Q: Which surface does this antibody cover on its target, an RloB domain-containing protein?
Target: MKPIFFVFCEGKTEEAYSNFLKQKYGIPIKIKTKIIGQEISGKIIANHKREIQKGNYSKDDKVFLMYDIDSAEILSRLQNIPEAIILASNPCVELWFLLHYRDQNAHITSSQCTRELKGVNPQYEKGALNRTLEAALNSGQTDAAERAKNKAEYSNPSSTVYKLIDELEKVKK
Starting antibody: VH: QVQLVQSGAEVRKPGASVKVSCKASGDTFRTKGYSWVRQAPGQGLEWMGGIVPVTGIANYAQAFQGRVTITANESTSTAYMELSSLRSEDTAIYYCARGENNVKLLIYWGAGTLVTVSS VL: DIQMTQSPSTLSASIGDRVTITCRASEGIDIFLAWYQQKPGKAPKLLIYKADTLQSGAPSRFSGSGSGTDFTLTISSLQPDDFATYYCQQGLDLPATFGGGTKLEIK

The two are predicted to dock like this:
């Protein structure tokens, strides 16, 4: 039996990306959005997981938390959730997308990330993945993961979203 | 090898403060969870609080809120616990312990630091 | 805070016995329960995590079970090295509360 990947996130952009990966890998990914990072807790995650599984518990399932961590408080809350794999992007998930096009090593704000992403993908809008972005996410995935792995974890700039790719590749084999 | 080396035993008078150190080696310090657990003579384990150094944010058990301060110094890979307004009931062994990415599951333990509070 | 109630507080048993120790949480903690073993004068040692997962290096005669609020630690055949105090700890939420402990003694 294949493990279920639970992806918890706050916004539509993270949800869209998680759905893209679900289609790409053909693996059971359950996505729960609108879980606010400032309010997240182990109890909240456990309750949502239980509802999705209809009360069944499984130690083989994986929990992923896909969040922007532009503050230490949000990172601290994510780290307090038991057995969760943190998919944190500092300052935002648009940094993860940008890494599919080019490297980024200098400090960058969320608004600057979105601007830079629109510079390489003029049709980009939050909450959706346009066709050219999906193409870049496919062709640039290996490069993006390599760039992300070379960043200091949780610093600005960084993303640990590649950890979801790592886990998907293990199950695909 | 992951190692947690704690500072030596301390003797204090009531009303004083004590600061115990825990030097970590053998693995990444910055992103691991470091926790403090105390055990009074003949008593059970009591989780005091913990920190993940990269956040600089400590979490505390309610019983210690306002008296305990937990900090971390990344440049020396050392976690600290300071307990103020000491009372004789604070006489205990104070353990530091490390988890993987949080302050709850305690995988590696220091040998403990005896703190004695007596007049 | 989630309260952890451990029973019994003291247990006398003979080498070779099957031993069961229980732990109850004041509210549901999913599977996020750990068991620790502590011998006199030593630091605690992680034994089981996620309710039933044996820590590397722990003897296979130890097993854990449970989810939600009720959890057990079982020693299938008690050995001399197993006389110690055992603590459960919930790991769902902060503070990461311990149970009161179970002292396992030679009969």
């Amino acid at each position: 039996m294949k493990p279920i990947f639970f992806v918890f996130c706050e916004g539509k952009t993270e949800e869209a990306y998680s759905n893209f990966l679900k289609q790409k890998y053909g693996i059971p990914i359950k996505i729960k959005t609108k879980i606010i990072g400032q309010e997240i807790s182990g109890k909240i995650i456990a309750n949502h997981k239980r509802e999705i599984q209809k009360g069944n518990y499984s130690k083989d399932d994986k929990v992923f938390l896909m969040y922007d961590i532009d503050s230490a408080e949000i990172l601290s809350r994510l780290q307090n959730i038991p057995e969760a794999i943190i998919l944190a992007s500092n300052p935002c998930v648009e940094l993860w997308f940008l890494l599919h096009y080019r490297d980024q090593n200098a400090h960058i704000t969320s608004s600057q990330c979105t601007r830079e992403l629109k510079g390489v993908n003029p049709q980009y809008e939050k909450g959706a993945l346009n066709r050219t972005l999906e193409a870049a996410l496919n062709s640039g995935q290996t490069d993006a993961a390599e760039r992300a792995k070379n960043k200091a974890e949780y610093s600005n700039p960084s993303s640990t979203v590649y950890k979801l790719i790592d886990e998907l590749e293990k199950v695909k084999k | 090898q992951v190692q947690l080396v704690q500072s030596g035993a301390e003797v204090r008078k009531p009303g004083a403060s004590v600061k115990v150190s825990c030097k970590a080696s053998g693995d990444t310090f910055r992103t691991k969870g470091y926790s403090w657990v105390r055990q009074a003579p003949g008593q059970g384990l009591e989780w005091m609080g913990g920190i993940v150094p990269v956040t600089g944010i400590a979490n505390y058990a309610q019983a210690f809120q306002g008296r305990v301060t937990i900090t971390a110094n990344e440049s020396t890979s050392t976690a600290y616990m300071e307990l103020s307004s000491l009372r004789s009931e604070d006489t205990a062994i104070y353990y530091c312990a490390r988890g993987e990415n949080n302050v709850k599951l305690l995988i590696y333990w220091g040998a403990g630091t005896l703190v004695t509070v007596s007049s | 805070d989630i309260q952890m109630t451990q029973s019994p507080s003291t247990l006398s048993a003979s080498i070779g016995d099957r031993v069961t120790i229980t732990c109850r949480a004041s509210e549901g903690i999913d599977i996020f329960l750990a068991w620790y073993q502590q011998k006199p004068g030593k630091a605690p040692k992680l034994l089981i995590y996620k309710a039933d997962t044996l820590q590397s290096g722990a003897p296979s005669r130890f097993s854990g079970s449970g989810s939600g609020t009720d959890f057990t630690l079982t020693i299938s055949s008690l050995q001399p090295d197993d006389f110690a105090t055992y603590y459960c700890q919930q790991g769902l939420d902060l503070p990461a509360t311990f149970g009161g402990g179970t002292k396992l003694e030679i009969k």

A: VH covers the helix from Ala72 to Asn80 and the loop around Tyr154. VL covers the Lys43 helix and loops around Tyr57 and Glu83. Numbering is sequential along each chain, and residues without VH or VL are the target's. All structures and binding effects here come from computation, not experiment.

Q: With the starting design as the reference, what does VH Asn101 to Lys do?

A: This CDR-H3 asparagine grazes Gln79 and Ala84. The change is predicted to be deleterious. Lysine hydrogen-bonds to the backbone of Ile81 and Ala84, perhaps too little compensation for confining a charge.

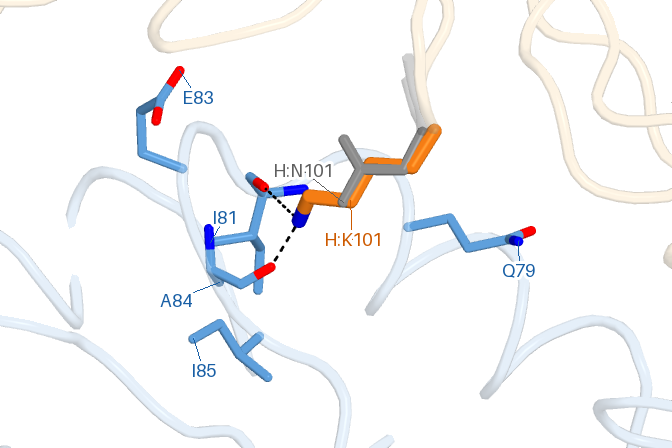
VH Asn101 to Lys near Ile81 and Ala84, with the old side chain gray, the new orange and the target blue. Only one of the repeated predictions is pictured each time, with dashes for its possible hydrogen bonds; the text counts only contacts that most of the models share.

Q: What about VH Asn102 to Asp with VL Phe32 to Arg?

A: Asn102 brushes Gln79 and Asn80, while Phe32 rests against Pro82 and Glu83. Predicted affinity decreases sharply. The variant cannot be placed reliably, so neither new contacts nor individual blame can be assigned.

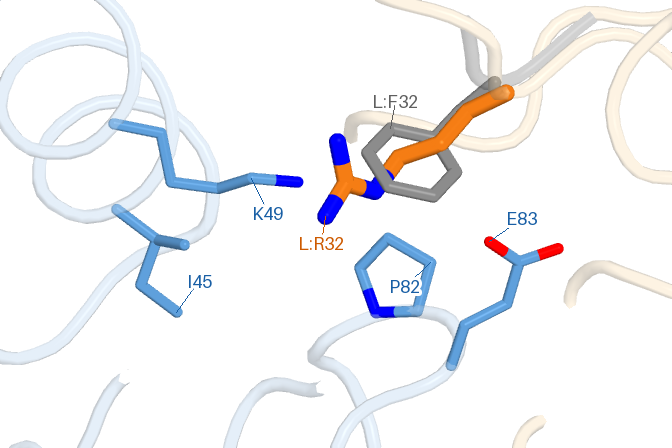
VL Phe32 to Arg near Pro82 and Glu83.

Q: And VH Asn101 to Leu with VH Asn102 to Leu?

A: Both asparagines skim Gln79. Together the changes are predicted to be strongly deleterious. Leu101 finds no stable partner and Leu102 hardly reaches Gln79. VH Val103 settles against Ile81 and Pro82 while VH Lys104 stops packing against Asn80, suggesting a shifted loop.

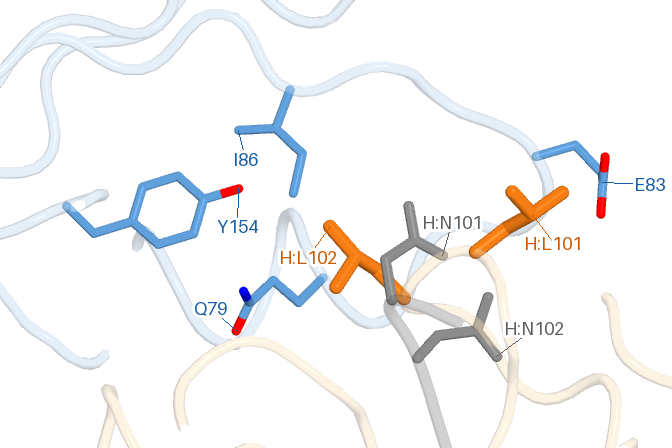
VH Asn101 and Asn102 to Leu near Gln79 and Glu83, with the old binder overlaid on the new pose.

Q: How does VH Val52 to Gln fare?

A: This CDR-H2 valine lies against Gln79. Predicted affinity increases, making this variant the reference. Glutamine keeps that contact and hydrogen-bonds to Asn80, so an amide probably suits this polar patch. VH Asn102 now packs against Asn80, and VH Thr31's backbone bonds to Gln79.

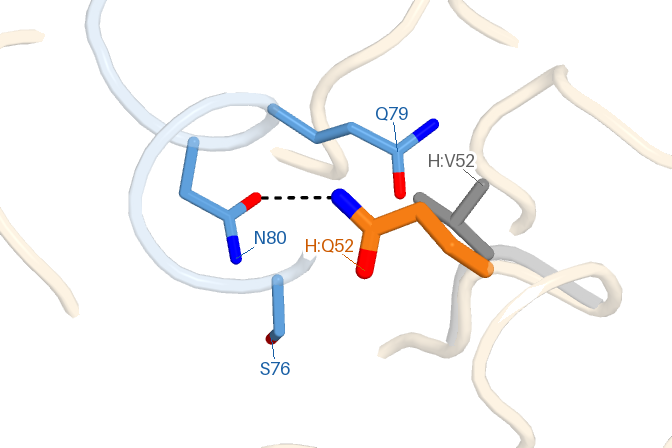
VH Val52 to Gln near Gln79 and Asn80.

Q: What about VH Gln52 to Ile with VH Thr55 to Ile?

A: Gln52 engages Gln79 and Asn80, while Thr55 sits against Ala72, Leu75 and Ser76. There is a large decrease in predicted affinity. Both isoleucines pack, but Ile52 cannot bond to Asn80, and VH Arg30 and Thr31 lose their hydrogen bonds to Glu153 and Gln79. Either change could be responsible.

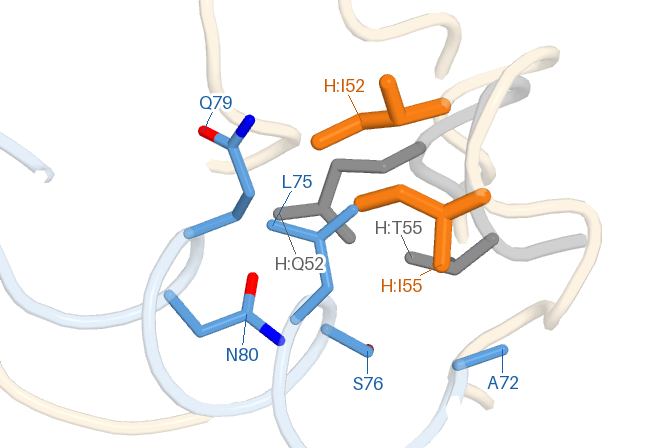
VH Gln52 and Thr55 to Ile near Leu75, Ser76, Gln79 and Asn80.

Q: And VH Val103 to Asn?

A: The valine's backbone hydrogen-bonds to Asn80. The change is predicted to be neutral, and the reference stays. Asparagine only brushes Asn80, so that bond may be dispensable on its own.

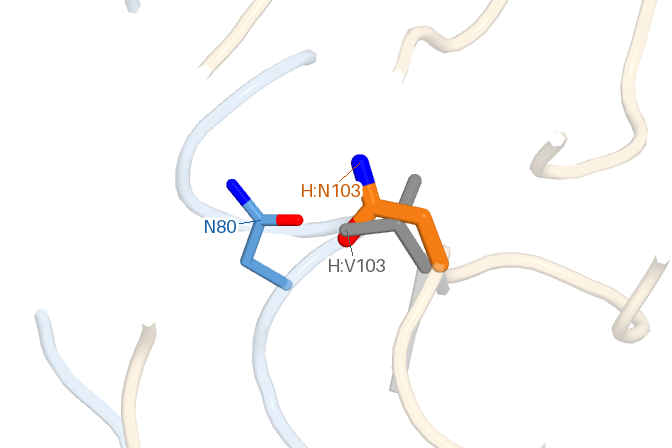
VH Val103 to Asn beside Asn80.

Q: What happens with VH Leu105 to Tyr?

A: The leucine just reaches Glu83. Predicted affinity decreases. Tyrosine makes no better contact, while VH Asn102 and Val103 lose their hold on Asn80. The bulkier ring may displace CDR-H3.

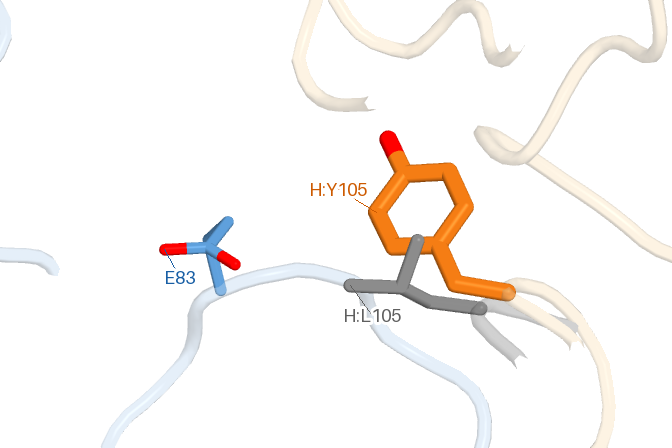
VH Leu105 to Tyr beside Glu83.

Q: And VH Asn102 to Val?

A: The asparagine packs against Asn80. Replacing it is predicted to be strongly deleterious. Valine meets Pro82 instead, and VH Arg30 and Thr31 lose hydrogen bonds to Glu153, Ser155 and Gln79. A branched, nonpolar residue here may alter how VH sits.

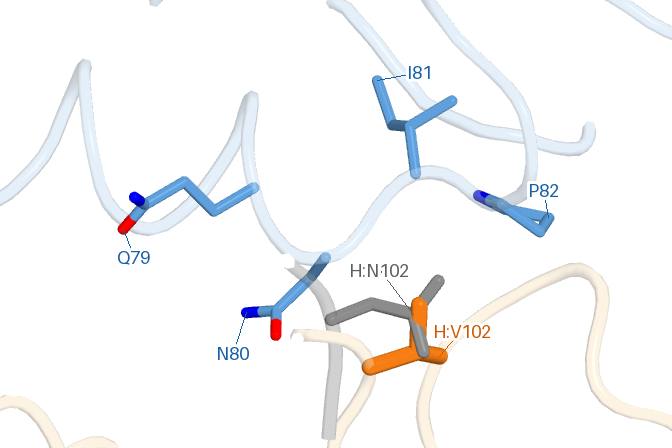
VH Asn102 to Val near Asn80 and Pro82.

Q: What about VL Asp30 to Glu with VL Asp93 to Glu?

A: Asp30 grazes Ala46 and Tyr57, while Asp93 forms a salt bridge with Lys43. The pair is predicted to be beneficial and enters the reference. Glu93 keeps its bridge. Glu30 packs against Ala46, pairs with Arg50 and hydrogen-bonds to Tyr57. Longer reach toward this basic helix plausibly helps, though neither change appears alone.

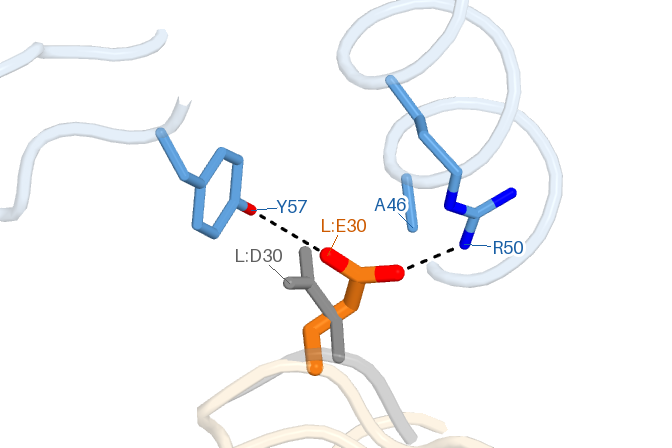
VL Asp30 to Glu near Ala46, Arg50 and Tyr57.

Q: How does VL Ile31 to Trp fare?

A: This CDR-L1 isoleucine lightly touches Tyr57 and Lys59. Predicted affinity increases, and this variant becomes the reference. Tryptophan spreads across Tyr57, Ser58 and Lys59, its broad ring probably covering surface that isoleucine cannot. VL Glu30 switches from Arg50 to Lys49, and VL Glu93 trades its salt bridge for a bond to Lys43's backbone.

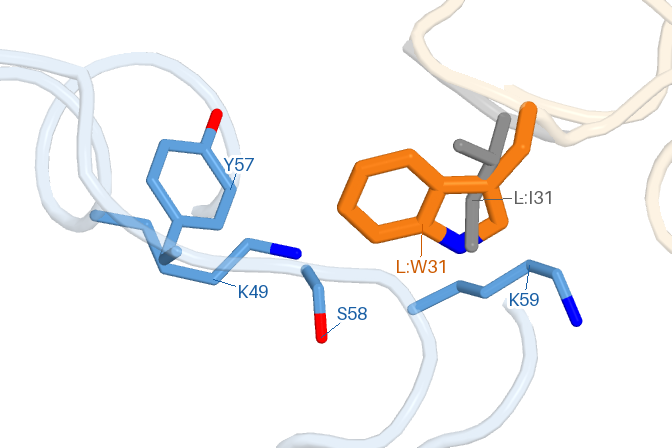
VL Ile31 to Trp near Tyr57, Ser58 and Lys59.

Q: And VH Val103 to Ile?

A: Valine contacts Asn80 through its own backbone. Predicted affinity is essentially unchanged, so valine stays. Isoleucine keeps that bond, although VH Lys104 loses its packing against Asn80. This side chain seems to matter little.

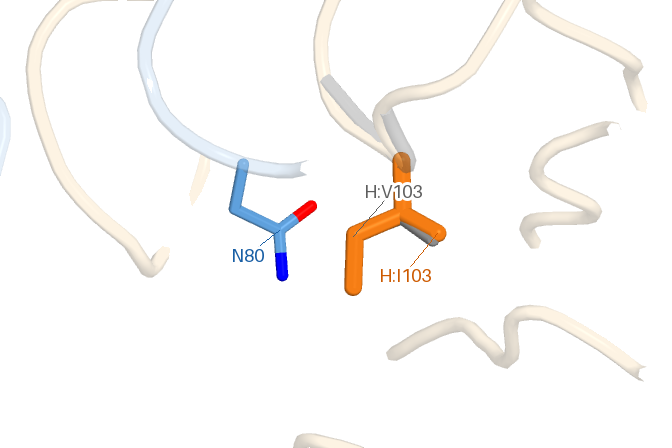
VH Val103 to Ile beside Asn80.

Q: What does VL Leu92 to His do?

A: This CDR-L3 leucine nestles against Gly42 and Lys43. The change is predicted to be deleterious. Histidine retains only Lys43, and VL Glu30 stops packing against Tyr57. A polar ring probably fits less snugly over the backbone that glycine leaves exposed.

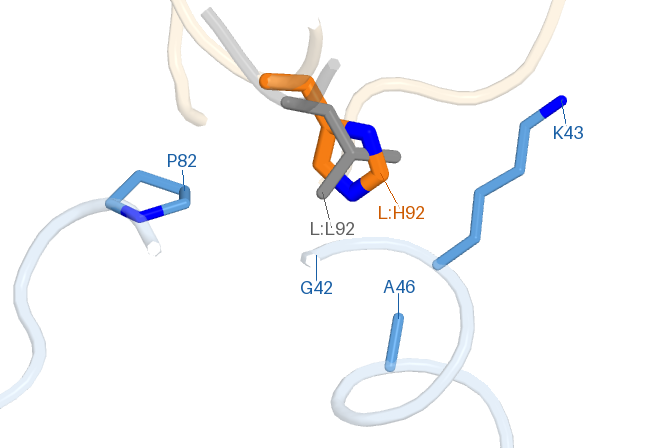
VL Leu92 to His near Gly42 and Lys43.

Q: And VH Asn102 to Leu alone?

A: Asn102 still rests against Asn80. With leucine, predicted affinity decreases. Its backbone bonds to Asn80, but VH Val103 and Lys104 lose their bonds there. As with valine, a nonpolar replacement seems to rearrange neighboring contacts.

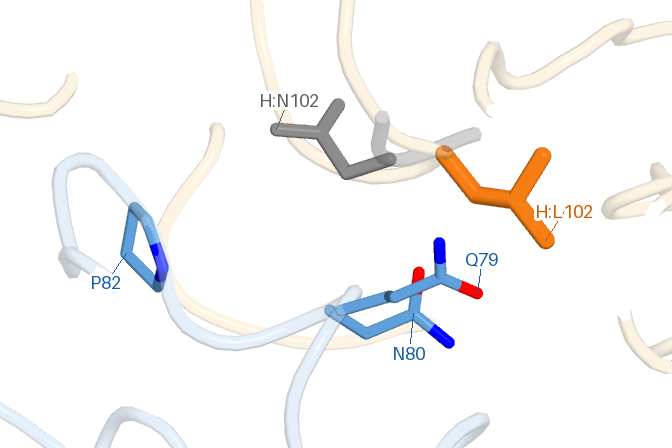
VH Asn102 to Leu near Gln79, Asn80 and Pro82.

Q: What about VH Ile57 to Leu with VL Trp31 to Leu?

A: VH Ile57 covers Ala72, Glu73 and Ser76, while Trp31 spans Tyr57 to Lys59. The combination is predicted to be deleterious. VH Leu57 keeps the same partners, but Leu31 reaches only Tyr57. Losing the ring is the likelier cause, though the effects are not separated.

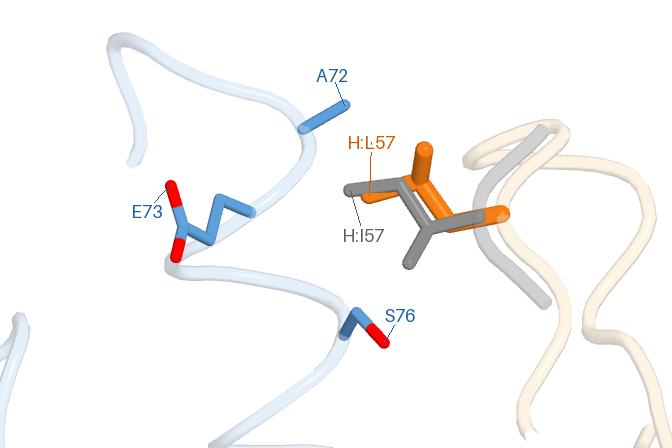
VH Ile57 to Leu near Ala72, Glu73 and Ser76.

Q: And VH Thr31 to Leu?

A: This CDR-H1 threonine packs against Tyr154, and its backbone bonds to Gln79. The predicted effect is neutral, so threonine stays. Leucine lies against Glu153 and Tyr154, perhaps offsetting the lost bond with extra packing.

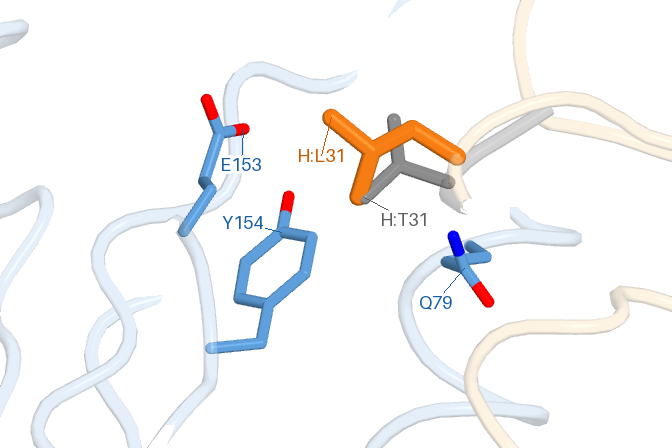
VH Thr31 to Leu near Gln79, Glu153 and Tyr154.

Q: Which design is best overall?

A: The one combining VH Val52 to Gln with VL Asp30 to Glu, Ile31 to Trp and Asp93 to Glu. Its predicted affinity is far above the starting design's, and its interface is modelled with confidence.
Final antibody: VH: QVQLVQSGAEVRKPGASVKVSCKASGDTFRTKGYSWVRQAPGQGLEWMGGIQPVTGIANYAQAFQGRVTITANESTSTAYMELSSLRSEDTAIYYCARGENNVKLLIYWGAGTLVTVSS VL: DIQMTQSPSTLSASIGDRVTITCRASEGIEWFLAWYQQKPGKAPKLLIYKADTLQSGAPSRFSGSGSGTDFTLTISSLQPDDFATYYCQQGLELPATFGGGTKLEIK

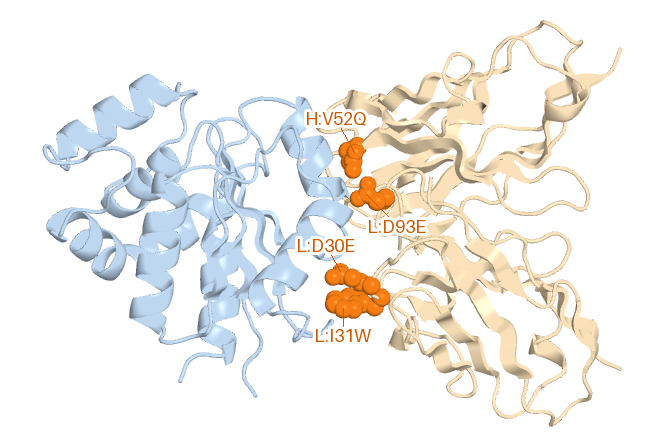
The final complex, with the target pale blue, the antibody pale orange and changed side chains as orange spheres.

Q: What does this target want from a binder?

A: Around Gln79 and Asn80, the predictions favor amides at VH Gln52 and Asn102, with VH Lys104 bonding to the target's backbone. The Tyr57 loop favors a broad aromatic at VL Trp31. The basic Lys43 helix suits long acidic side chains at VL Glu30 and Glu93, judged as a pair, and aliphatic packing from VL Leu92.

VH Arg30 at Glu153, the CDR-H2 packing around Leu75, VL Phe32 on Pro82, and the salt bridges from VL Glu27, Lys50 and Asp52 complete the modelled interface, though none is tested alone. VH positions 31 and 103 tolerate the replacements tried.

The predictions argue against valine or leucine at VH 102, lysine at VH 101, tyrosine at VH 105 and histidine at VL 92. They favor extending side chains toward nearby partners while preserving CDR-H3's fit around Asn80.